Biochemist: The target is a zinc-dependent peptidase from candidate-phyla bacteria: MIGVFQQESLKLFNIVEGVTKKYLNQSSRHAGFFRLPPNSHNLLRKQYNAITILNHIAAKNKVNFDIKVALVDVDIYIRNMNFIFGLADPSKKTALVSTYRLTGNKMEEHISKEVIHEIGHLLGLRHCSNSKCVMHFSNTLNDTKNKDITFCKDCRKKIG

The starting antibody Fv, numbered sequentially along each chain, is: VH: QVQLVQSGAEVKKPGASVKLSCKASGYTSEDYSIHWVRQAPGQSLEWLGWIFMNVVLEQYSQKFQDRVTITRDTSARTSYMELSSLRSGDTAVYFCARGDISEDILVLDYWGKGTLVTVSS VL: DIQMTQSPDSLAVSLGERATINCKSSQSVYDSGEGKDYLAWYQQKPGQPPKVLIYWASSRFSGVPDRFSASGSGTDFTLTISSLQAADVAVYYCHQYDDGPVTFGQGTKVEIK

A model of the two together, with the target as the first chain:
Amino acid sequence: MIGVFQQESLKLFNIVEGVTKKYLNQSSRHAGFFRLPPNSHNLLRKQYNAITILNHIAAKNKVNFDIKVALVDVDIYIRNMNFIFGLADPSKKTALVSTYRLTGNKMEEHISKEVIHEIGHLLGLRHCSNSKCVMHFSNTLNDTKNKDITFCKDCRKKIG
Amino acid sequence: QVQLVQSGAEVKKPGASVKLSCKASGYTSEDYSIHWVRQAPGQSLEWLGWIFMNVVLEQYSQKFQDRVTITRDTSARTSYMELSSLRSGDTAVYFCARGDISEDILVLDYWGKGTLVTVSS
Amino acid sequence: DIQMTQSPDSLAVSLGERATINCKSSQSVYDSGEGKDYLAWYQQKPGQPPKVLIYWASSRFSGVPDRFSASGSGTDFTLTISSLQAADVAVYYCHQYDDGPVTFGQGTKVEIK
């Protein structure tokens, strides 16, 4: 059971539920909305620290979800990176996806790929060198556009 | 006090692979990175990449990205670095170092003693 | 990649005299989001791993003697040893850690004259 958390401005549960069922055969539940922790905001960068947000969501895990996925519409970063699309911590069974840079006519497709990618990490997968695998690391939106939403054969074998 | 304990010296032939380990002791934080840095005899320090110990994120030197794989075992507090397709120019001491992210300092504050890898025919 | 260039490559200084090492980056290492120059200095003695001396361009790391000081911002940085001691014979490296991949200067060997 996947718990889906969203920033109050987002209405993405139905998309996430659809893709997690279709590509992972996993059920999802709307786990509620949340406000960004104030200490995640870096005013000079105009960005939010992804580790701080992820840990905030992980701490809400008093409910019995197998994994948690949080979606935000703010730009996120981690130190030594100008930005990231998402982040996963398997030890906390929690992932974070930012929609801020996943834009354009195919925005929902881009968001879906990133959600599946981060959940793939929670299922034990690492980044994949196959540029068509959803587990391929995206440095840019173009990398996300170029990869498929599906796992390659090797990654699919690792998750059963 | 933090210590980074590295695996022992390796002697390899060209074309082989080597996998080195770096275990952190005396430190329990989940918010640090491990960097891998090598130094050939008489040469400068050369960065290979880094990995976070908790979140799934790593970065590689562009020069080495095709031959280096950095992994971790979070429960064992151990990072691994594997270098493939070895050549004589890969003879070096390979260090691991902790990237302390507390208070955004990010400096490499603790270093392992290094592992000598010798590549000879 | 940000190129880090040190000068000189080697330096011979009499005991008790001042040693000065320069480091130049090919682009600014100032992180406007953190308000810091992400520039560090390391000391490496033969057979040992490097040890950090300075972080954020000018902040002395814990336990580093106050004869070590550093200055600079943006692209130009300086490490100074105000009164060289025998224990200071080492290779010194500047290091940028603002933009990954992180990079090191080529090193400056400091010797007793």
């Amino acid at each position: 059971m996947i718990g889906v958390f969203q920033q109050e401005s987002l209405k993405l549960f139905n998309i996430v539920e659809g893709v997690t069922k279709k590509y992972l055969n996993q059920s999802s539940r709307h786990a509620g909305f949340f406000r960004l922790p104030p200490n995640s905001h870096n005013l000079l960068r105009k960005q939010y620290n992804a580790i701080t947000i992820l840990n905030h969501i992980a701490a809400k895990n008093k409910v019995n979800f197998d994994i948690k996925v949080a979606l935000v519409d703010v730009d996120i970063y981690i130190r030594n990176m100008n930005f990231i699309f998402g982040l996963a911590d398997p030890s906390k069974k929690t992932a974070l996806v930012s929609t801020y840079r996943l834009t354009g006519n195919k925005m929902e497709e881009h968001i879906s790929k990133e959600v599946i990618h981060e959940i793939g990490h929670l299922l034990g997968l690492r980044h994949c060198s196959n540029s068509k695998c959803v587990m391929h690391f995206s440095n840019t939106l173009n990398d996300t556009k170029n990869k498929d939403i599906t796992f390659c054969k090797d990654c699919r074998k690792k998750i059963g | 006090q933090v210590q980074l304990v590295q695996s022992g010296a390796e002697v390899k032939k060209p074309g082989a692979s080597v996998k080195l380990s770096c275990k952190a002791s005396g430190y329990t934080s989940e918010d640090y990175s491990i960097h891998w840095v090598r130094q050939a005899p008489g040469q400068s320090l050369e960065w290979l990449g880094w990995i976070f110990m908790n979140v799934v994120l790593e970065q590689y030197s562009q020069k080495f990205q095709d031959r280096v794989t950095i992994t971790r075992d979070t429960s064992a507090r151990t990072s691994y670095m594997e270098l493939s397709s070895l050549r004589s120019g890969d003879t070096a001491v390979y260090f691991c170092a902790r990237g302390d992210i507390s208070e955004d300092i990010l400096v490499l504050d603790y270093w392992g003693k290094g592992t000598l890898v010798t590549v000879s025919s | 990649d940000i190129q880090m260039t040190q000068s000189p490559d080697s330096l011979a200084v009499s005991l008790g005299e001042r040693a000065t090492i320069n480091c130049k980056s090919s682009q600014s290492v100032y992180d406007s989001g953190e308000g810091k120059d992400y520039l560090a200095w390391y000391q490496q003695k033969p057979g040992q791993p490097p040890k950090v001396l300075i972080y954020w361009a000018s902040s002395r790391f814990s336990g580093v003697p106050d004869r070590f000081s550093a200055s600079g911002s943006g692209t130009d940085f300086t490490l100074t040893i105000s009164s060289l001691q025998a224990a200071d014979v080492a290779v010194y490296y500047c290091h940028q850690y603002d933009d990954g991949p992180v990079t090191f200067g080529q090193g400056t060997k400091v010797e007793i004259k």

Structural biologist: Every structure and binding outcome here comes from computation rather than measurement.

Biochemist: Which is predicted to bind more strongly, heavy-chain p.Asp104Trp or the starting design?

Structural biologist: The starting design, by far. Asp104, in CDR-H3, packs against target Arg79 and forms a salt bridge with it. Bulky, uncharged tryptophan cannot replace that charge pairing, though the mutant's pose is too uncertain to show what happens.

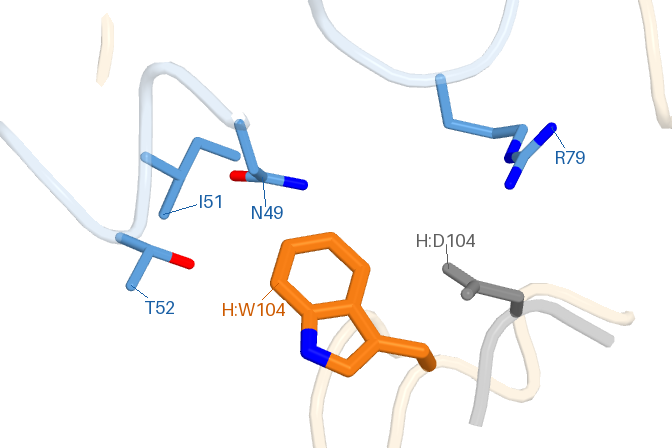
Heavy-chain p.Asp104Trp near target Asn49 and Arg79, with the old side chain gray, the new orange and target residues blue. Each close-up shows one of several predicted models, with close polar atoms joined by dashes; the text goes by what most predictions agree on, which may be fewer bonds.

Biochemist: Is light-chain p.Asp31Asn expected to bind more tightly or more loosely?

Structural biologist: More tightly, making it the best design so far. This CDR-L1 residue trades a salt bridge with target Arg45 for a glancing contact, and light-chain Tyr97 loses its backbone hydrogen bond to target Asn80. Those losses don't explain the gain.

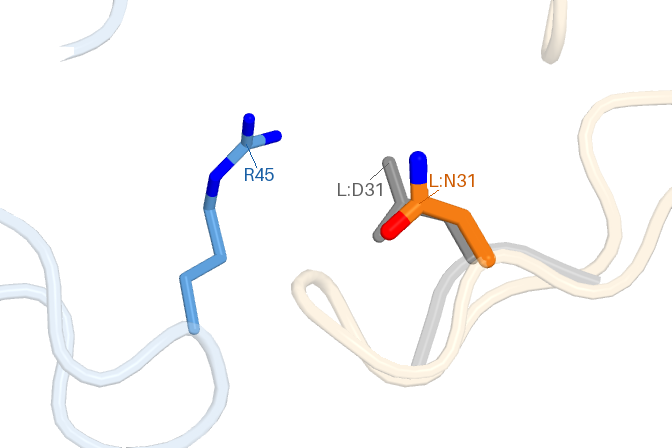
Light-chain p.Asp31Asn beside target Arg45.

Biochemist: What is the predicted effect of adding light-chain p.Glu34Asp?

Structural biologist: Strongly negative. Glu34 hydrogen-bonds to target Asn42 and forms salt bridges with Arg45 and Arg79. Aspartate keeps only the Arg79 bridge, probably because it is one carbon too short to reach the others.

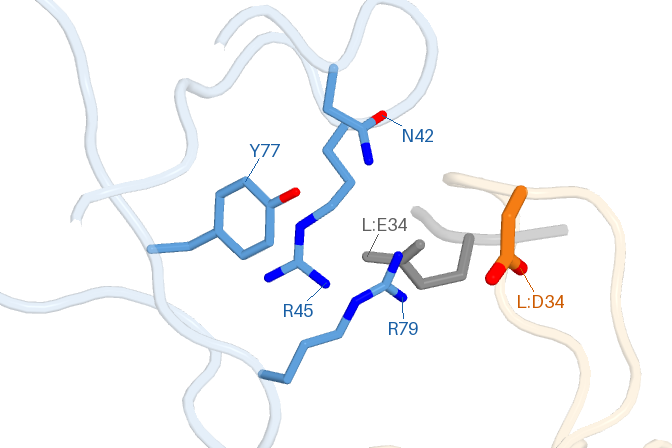
Light-chain p.Glu34Asp with target Asn42, Arg45 and Arg79.

Biochemist: Does light-chain p.Tyr97Asp make the modelled binder less effective?

Structural biologist: No, about equally effective, so tyrosine stays. In CDR-L3, a marginal contact with target Asn80 becomes a hydrogen bond, and light-chain Asp99 gains one to target Asn82's backbone. Heavy-chain Asp104 stops packing against target Arg79, however, which may offset them.

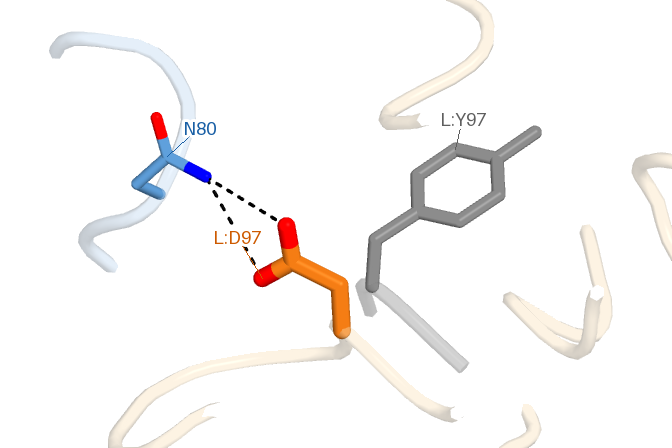
Light-chain p.Tyr97Asp beside target Asn80.

Biochemist: How does light-chain p.Gly35Val rank against the best design so far?

Structural biologist: They look equivalent in the predictions, and glycine stays. Both residues only graze target Leu44, so valine adds little to this part of CDR-L1. Light-chain Glu34 loses its salt bridge to target Arg79 without evident cost.

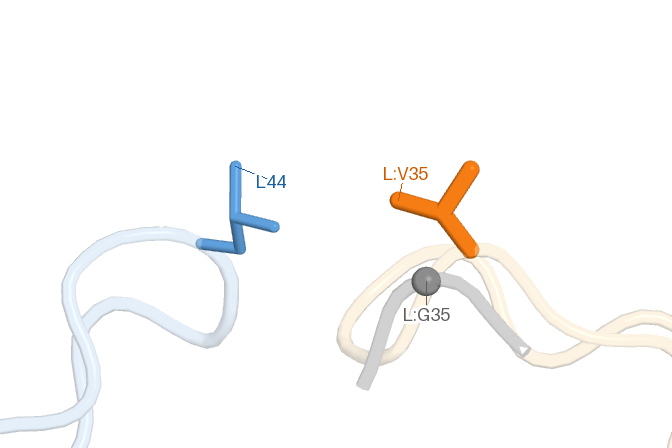
Light-chain p.Gly35Val beside target Leu44.

Biochemist: Is modelled binding tighter or looser with heavy-chain p.Leu57Ala?

Structural biologist: Neither, so leucine remains. Leu57, in CDR-H2, packs against target Ile78 and Phe137, whereas alanine just brushes Ile78. Heavy-chain Val55 and Val56 gain packing against target Ile51 and Ala88, respectively, perhaps compensating.

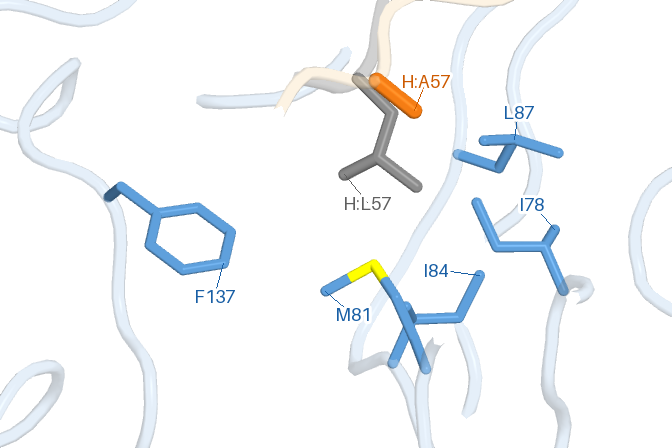
Heavy-chain p.Leu57Ala with target Ile78 and Phe137.

Biochemist: And the effect of heavy-chain p.Leu57Arg?

Structural biologist: Negative, as predicted binding goes. Arginine packs against target Ile78, Ile84 and Leu87 and hydrogen-bonds to Gly86's backbone, but loses Phe137. Placing a charge among these hydrophobic side chains probably costs more than the new contacts repay.

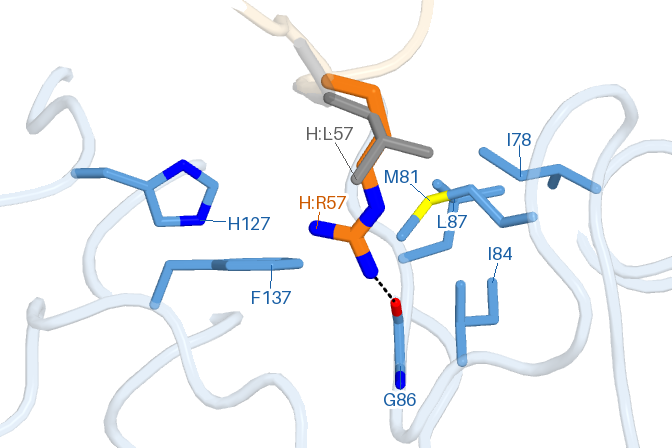
Heavy-chain p.Leu57Arg among target Ile78, Ile84, Gly86, Leu87 and Phe137.

Biochemist: Does light-chain p.Gly33Leu weaken predicted binding?

Structural biologist: No, it strengthens it, and this becomes the best design so far. Glycine makes a backbone-to-backbone hydrogen bond with target Arg45; leucine instead packs against Arg45 and Asn82. Light-chain Asp99 also gains hydrogen bonds to target Asn82, while light-chain Glu34 loses its bond to target Asn42. The added packing plausibly helps, since even polar residues offer carbon to lean on.

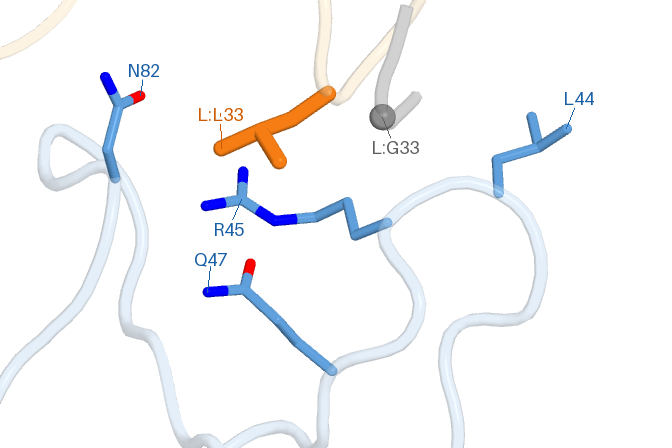
Light-chain p.Gly33Leu with target Arg45 and Asn82.

Biochemist: Which is the stronger predicted binder, heavy-chain p.Ile101Ala or that design?

Structural biologist: Neither, so isoleucine is retained. Both side chains make only slight contact with target Arg79 from CDR-H3, which suggests there is little to lose by trimming.

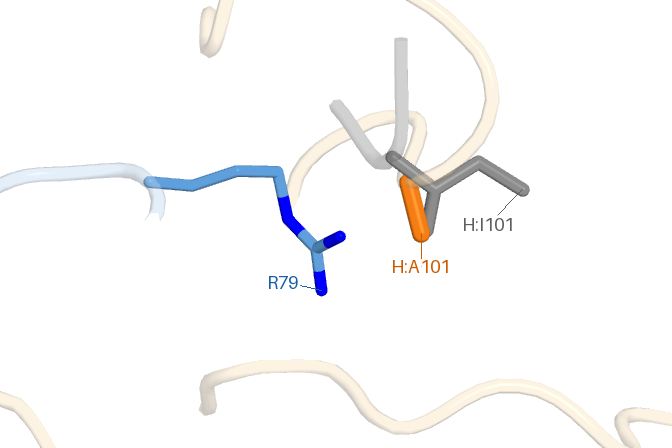
Heavy-chain p.Ile101Ala near target Arg79.

Biochemist: Should light-chain p.Leu33Val bind more tightly or more loosely?

Structural biologist: More loosely, the model says. Valine still packs against target Arg45 but no longer against Asn82. Leucine's extra length seems to matter because it spans both.

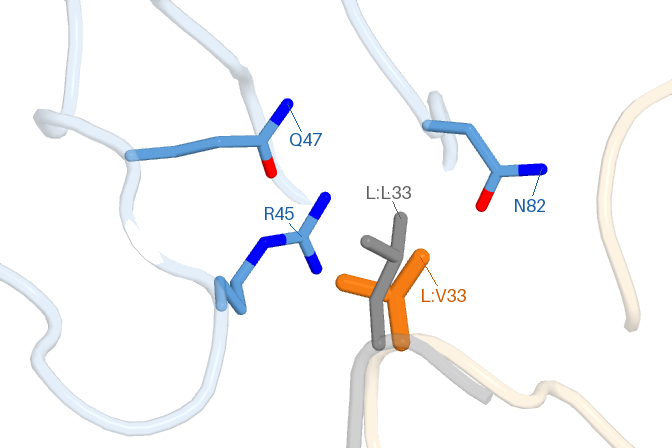
Light-chain p.Leu33Val with target Arg45 and Asn82.

Biochemist: What effect does heavy-chain p.Ile101Leu have?

Structural biologist: A neutral one on computed binding, so isoleucine stays again. Leucine, like isoleucine and alanine, merely skims target Arg79. This position appears peripheral.

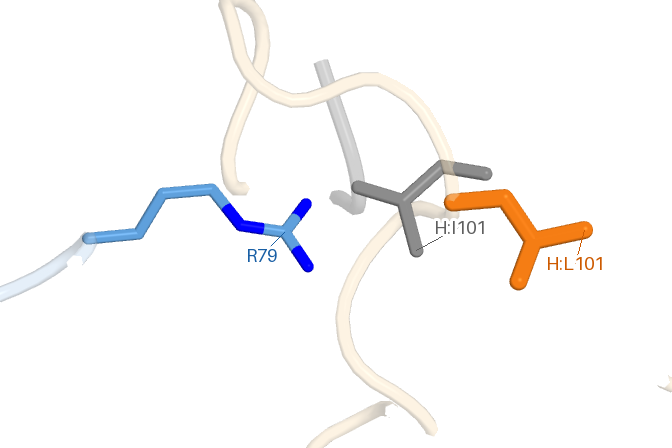
Heavy-chain p.Ile101Leu near target Arg79.

Biochemist: Does heavy-chain p.Val55Tyr make for a less effective binder?

Structural biologist: Yes, less effective in the predictions. Valine, in CDR-H2, packs against target Leu87 and Asp89; tyrosine keeps both and adds Ile51. The extra contact doesn't account for a decline, though the large ring may be awkward to accommodate.

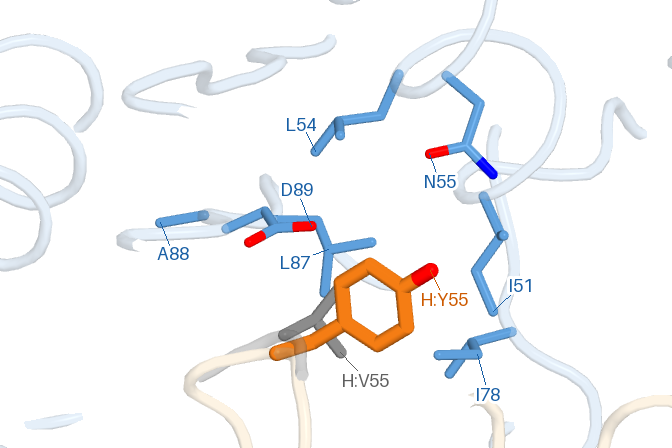
Heavy-chain p.Val55Tyr with target Ile51, Leu87 and Asp89.

Biochemist: Where does heavy-chain p.Leu57Met rank against the best design so far?

Structural biologist: It appears stronger in the model and takes over. Methionine keeps leucine's packing against target Ile78 and Phe137 and adds Met81, while heavy-chain Asp31 gains a backbone hydrogen bond to target Arg79. A flexible side chain probably fits this hydrophobic patch well when it comes without arginine's charge.

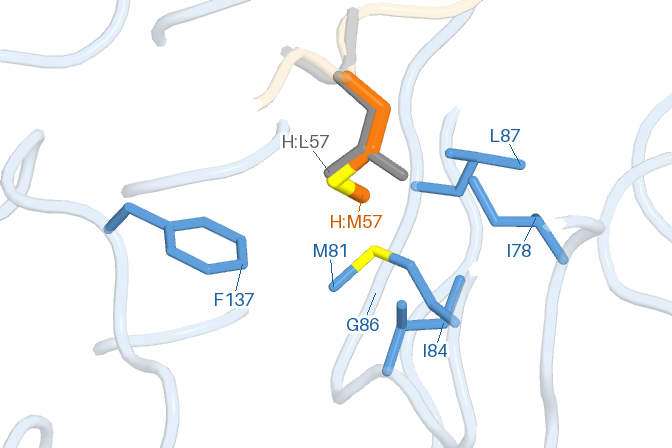
Heavy-chain p.Leu57Met with target Ile78, Met81 and Phe137.

Biochemist: Is the prediction tighter or looser with light-chain p.Gly35Gln added?

Structural biologist: Tighter, so it is carried forward. Glutamine packs against target Leu44, which glycine and valine scarcely touch. Its longer side chain likely supplies the necessary reach.

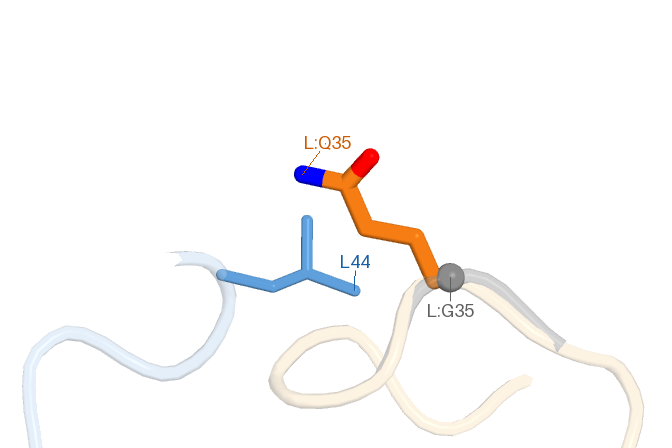
Light-chain p.Gly35Gln beside target Leu44.

Biochemist: What is the predicted effect of heavy-chain p.Asn54Phe?

Structural biologist: Neutral, and asparagine stays. From CDR-H2, both make only light contact with the target stretch from Ala88 to Lys92. Heavy-chain Phe52 gains packing against target Ile51 and Asn80, while heavy-chain Met57 loses target Met81, possibly an even trade.

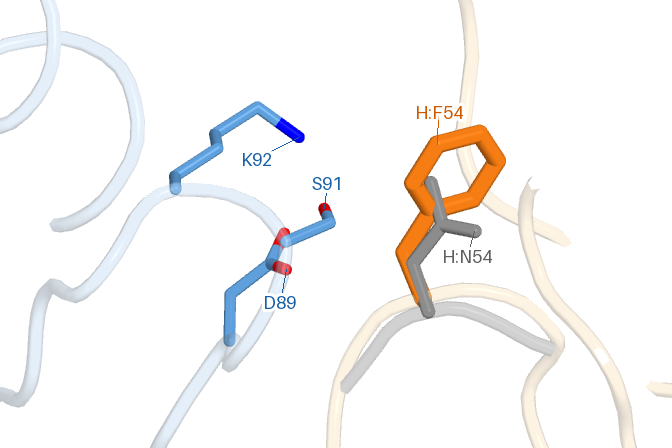
Heavy-chain p.Asn54Phe near target Asp89, Ser91 and Lys92.

Biochemist: Does heavy-chain p.Asn54Gly reduce predicted binding?

Structural biologist: Yes, greatly. Glycine retains only faint contact with target Asp89 and Pro90, but larger changes lie elsewhere. Heavy-chain Asp31, Trp50 and Phe52 lose contacts with target Arg79 or Met81, and heavy-chain Glu30 approaches the like-charged target Asp89. New salt bridges to target Arg79 don't compensate. Since phenylalanine is tolerated, glycine's flexibility may be unsettling the loop.

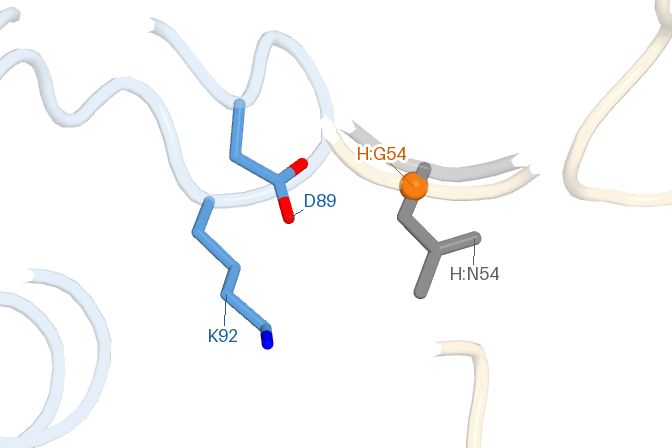
Heavy-chain p.Asn54Gly near target Asp89 and Lys92.

Biochemist: Which design comes out best overall?

Structural biologist: The one combining light-chain p.Asp31Asn, p.Gly33Leu and p.Gly35Gln with heavy-chain p.Leu57Met. It has a confidently modelled interface and is predicted to bind far better than the starting design. Its sequence is: VH: QVQLVQSGAEVKKPGASVKLSCKASGYTSEDYSIHWVRQAPGQSLEWLGWIFMNVVMEQYSQKFQDRVTITRDTSARTSYMELSSLRSGDTAVYFCARGDISEDILVLDYWGKGTLVTVSS VL: DIQMTQSPDSLAVSLGERATINCKSSQSVYNSLEQKDYLAWYQQKPGQPPKVLIYWASSRFSGVPDRFSASGSGTDFTLTISSLQAADVAVYYCHQYDDGPVTFGQGTKVEIK

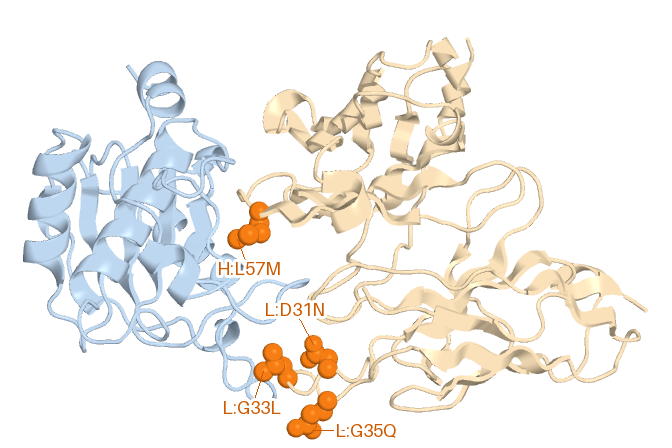
The final complex, with the target pale blue, the binder pale orange and side chains that differ from the start as orange spheres.

Biochemist: So what does this target want from a binder?

Structural biologist: On the heavy chain, the predictions favor flexible, hydrophobic Met57 against target Ile78, Met81, Ile84 and Phe137, and compact Val55 against target Leu87. Heavy-chain Val56 pairs backbones with target Ala88, and heavy-chain Glu58 hydrogen-bonds to target His127, though neither is varied here. Target Arg79 is met by aromatic and aliphatic packing and by an acidic CDR-H3, whose Glu103 supplies the final salt bridge.

On the light chain, they favor neutral Asn31, which ends up hydrogen-bonded to target Asn82, and side chains with reach: Leu33 across target Arg45 and Asn82, Glu34 to target Asn42 and Arg45, and Gln35 against target Leu44.

They argue against shortening light-chain Leu33 or Glu34, and against heavy-chain tryptophan at 104, arginine at 57, tyrosine at 55 or glycine at 54. Heavy-chain 101 and light-chain 97 tolerate the substitutions tried, with no predicted gain.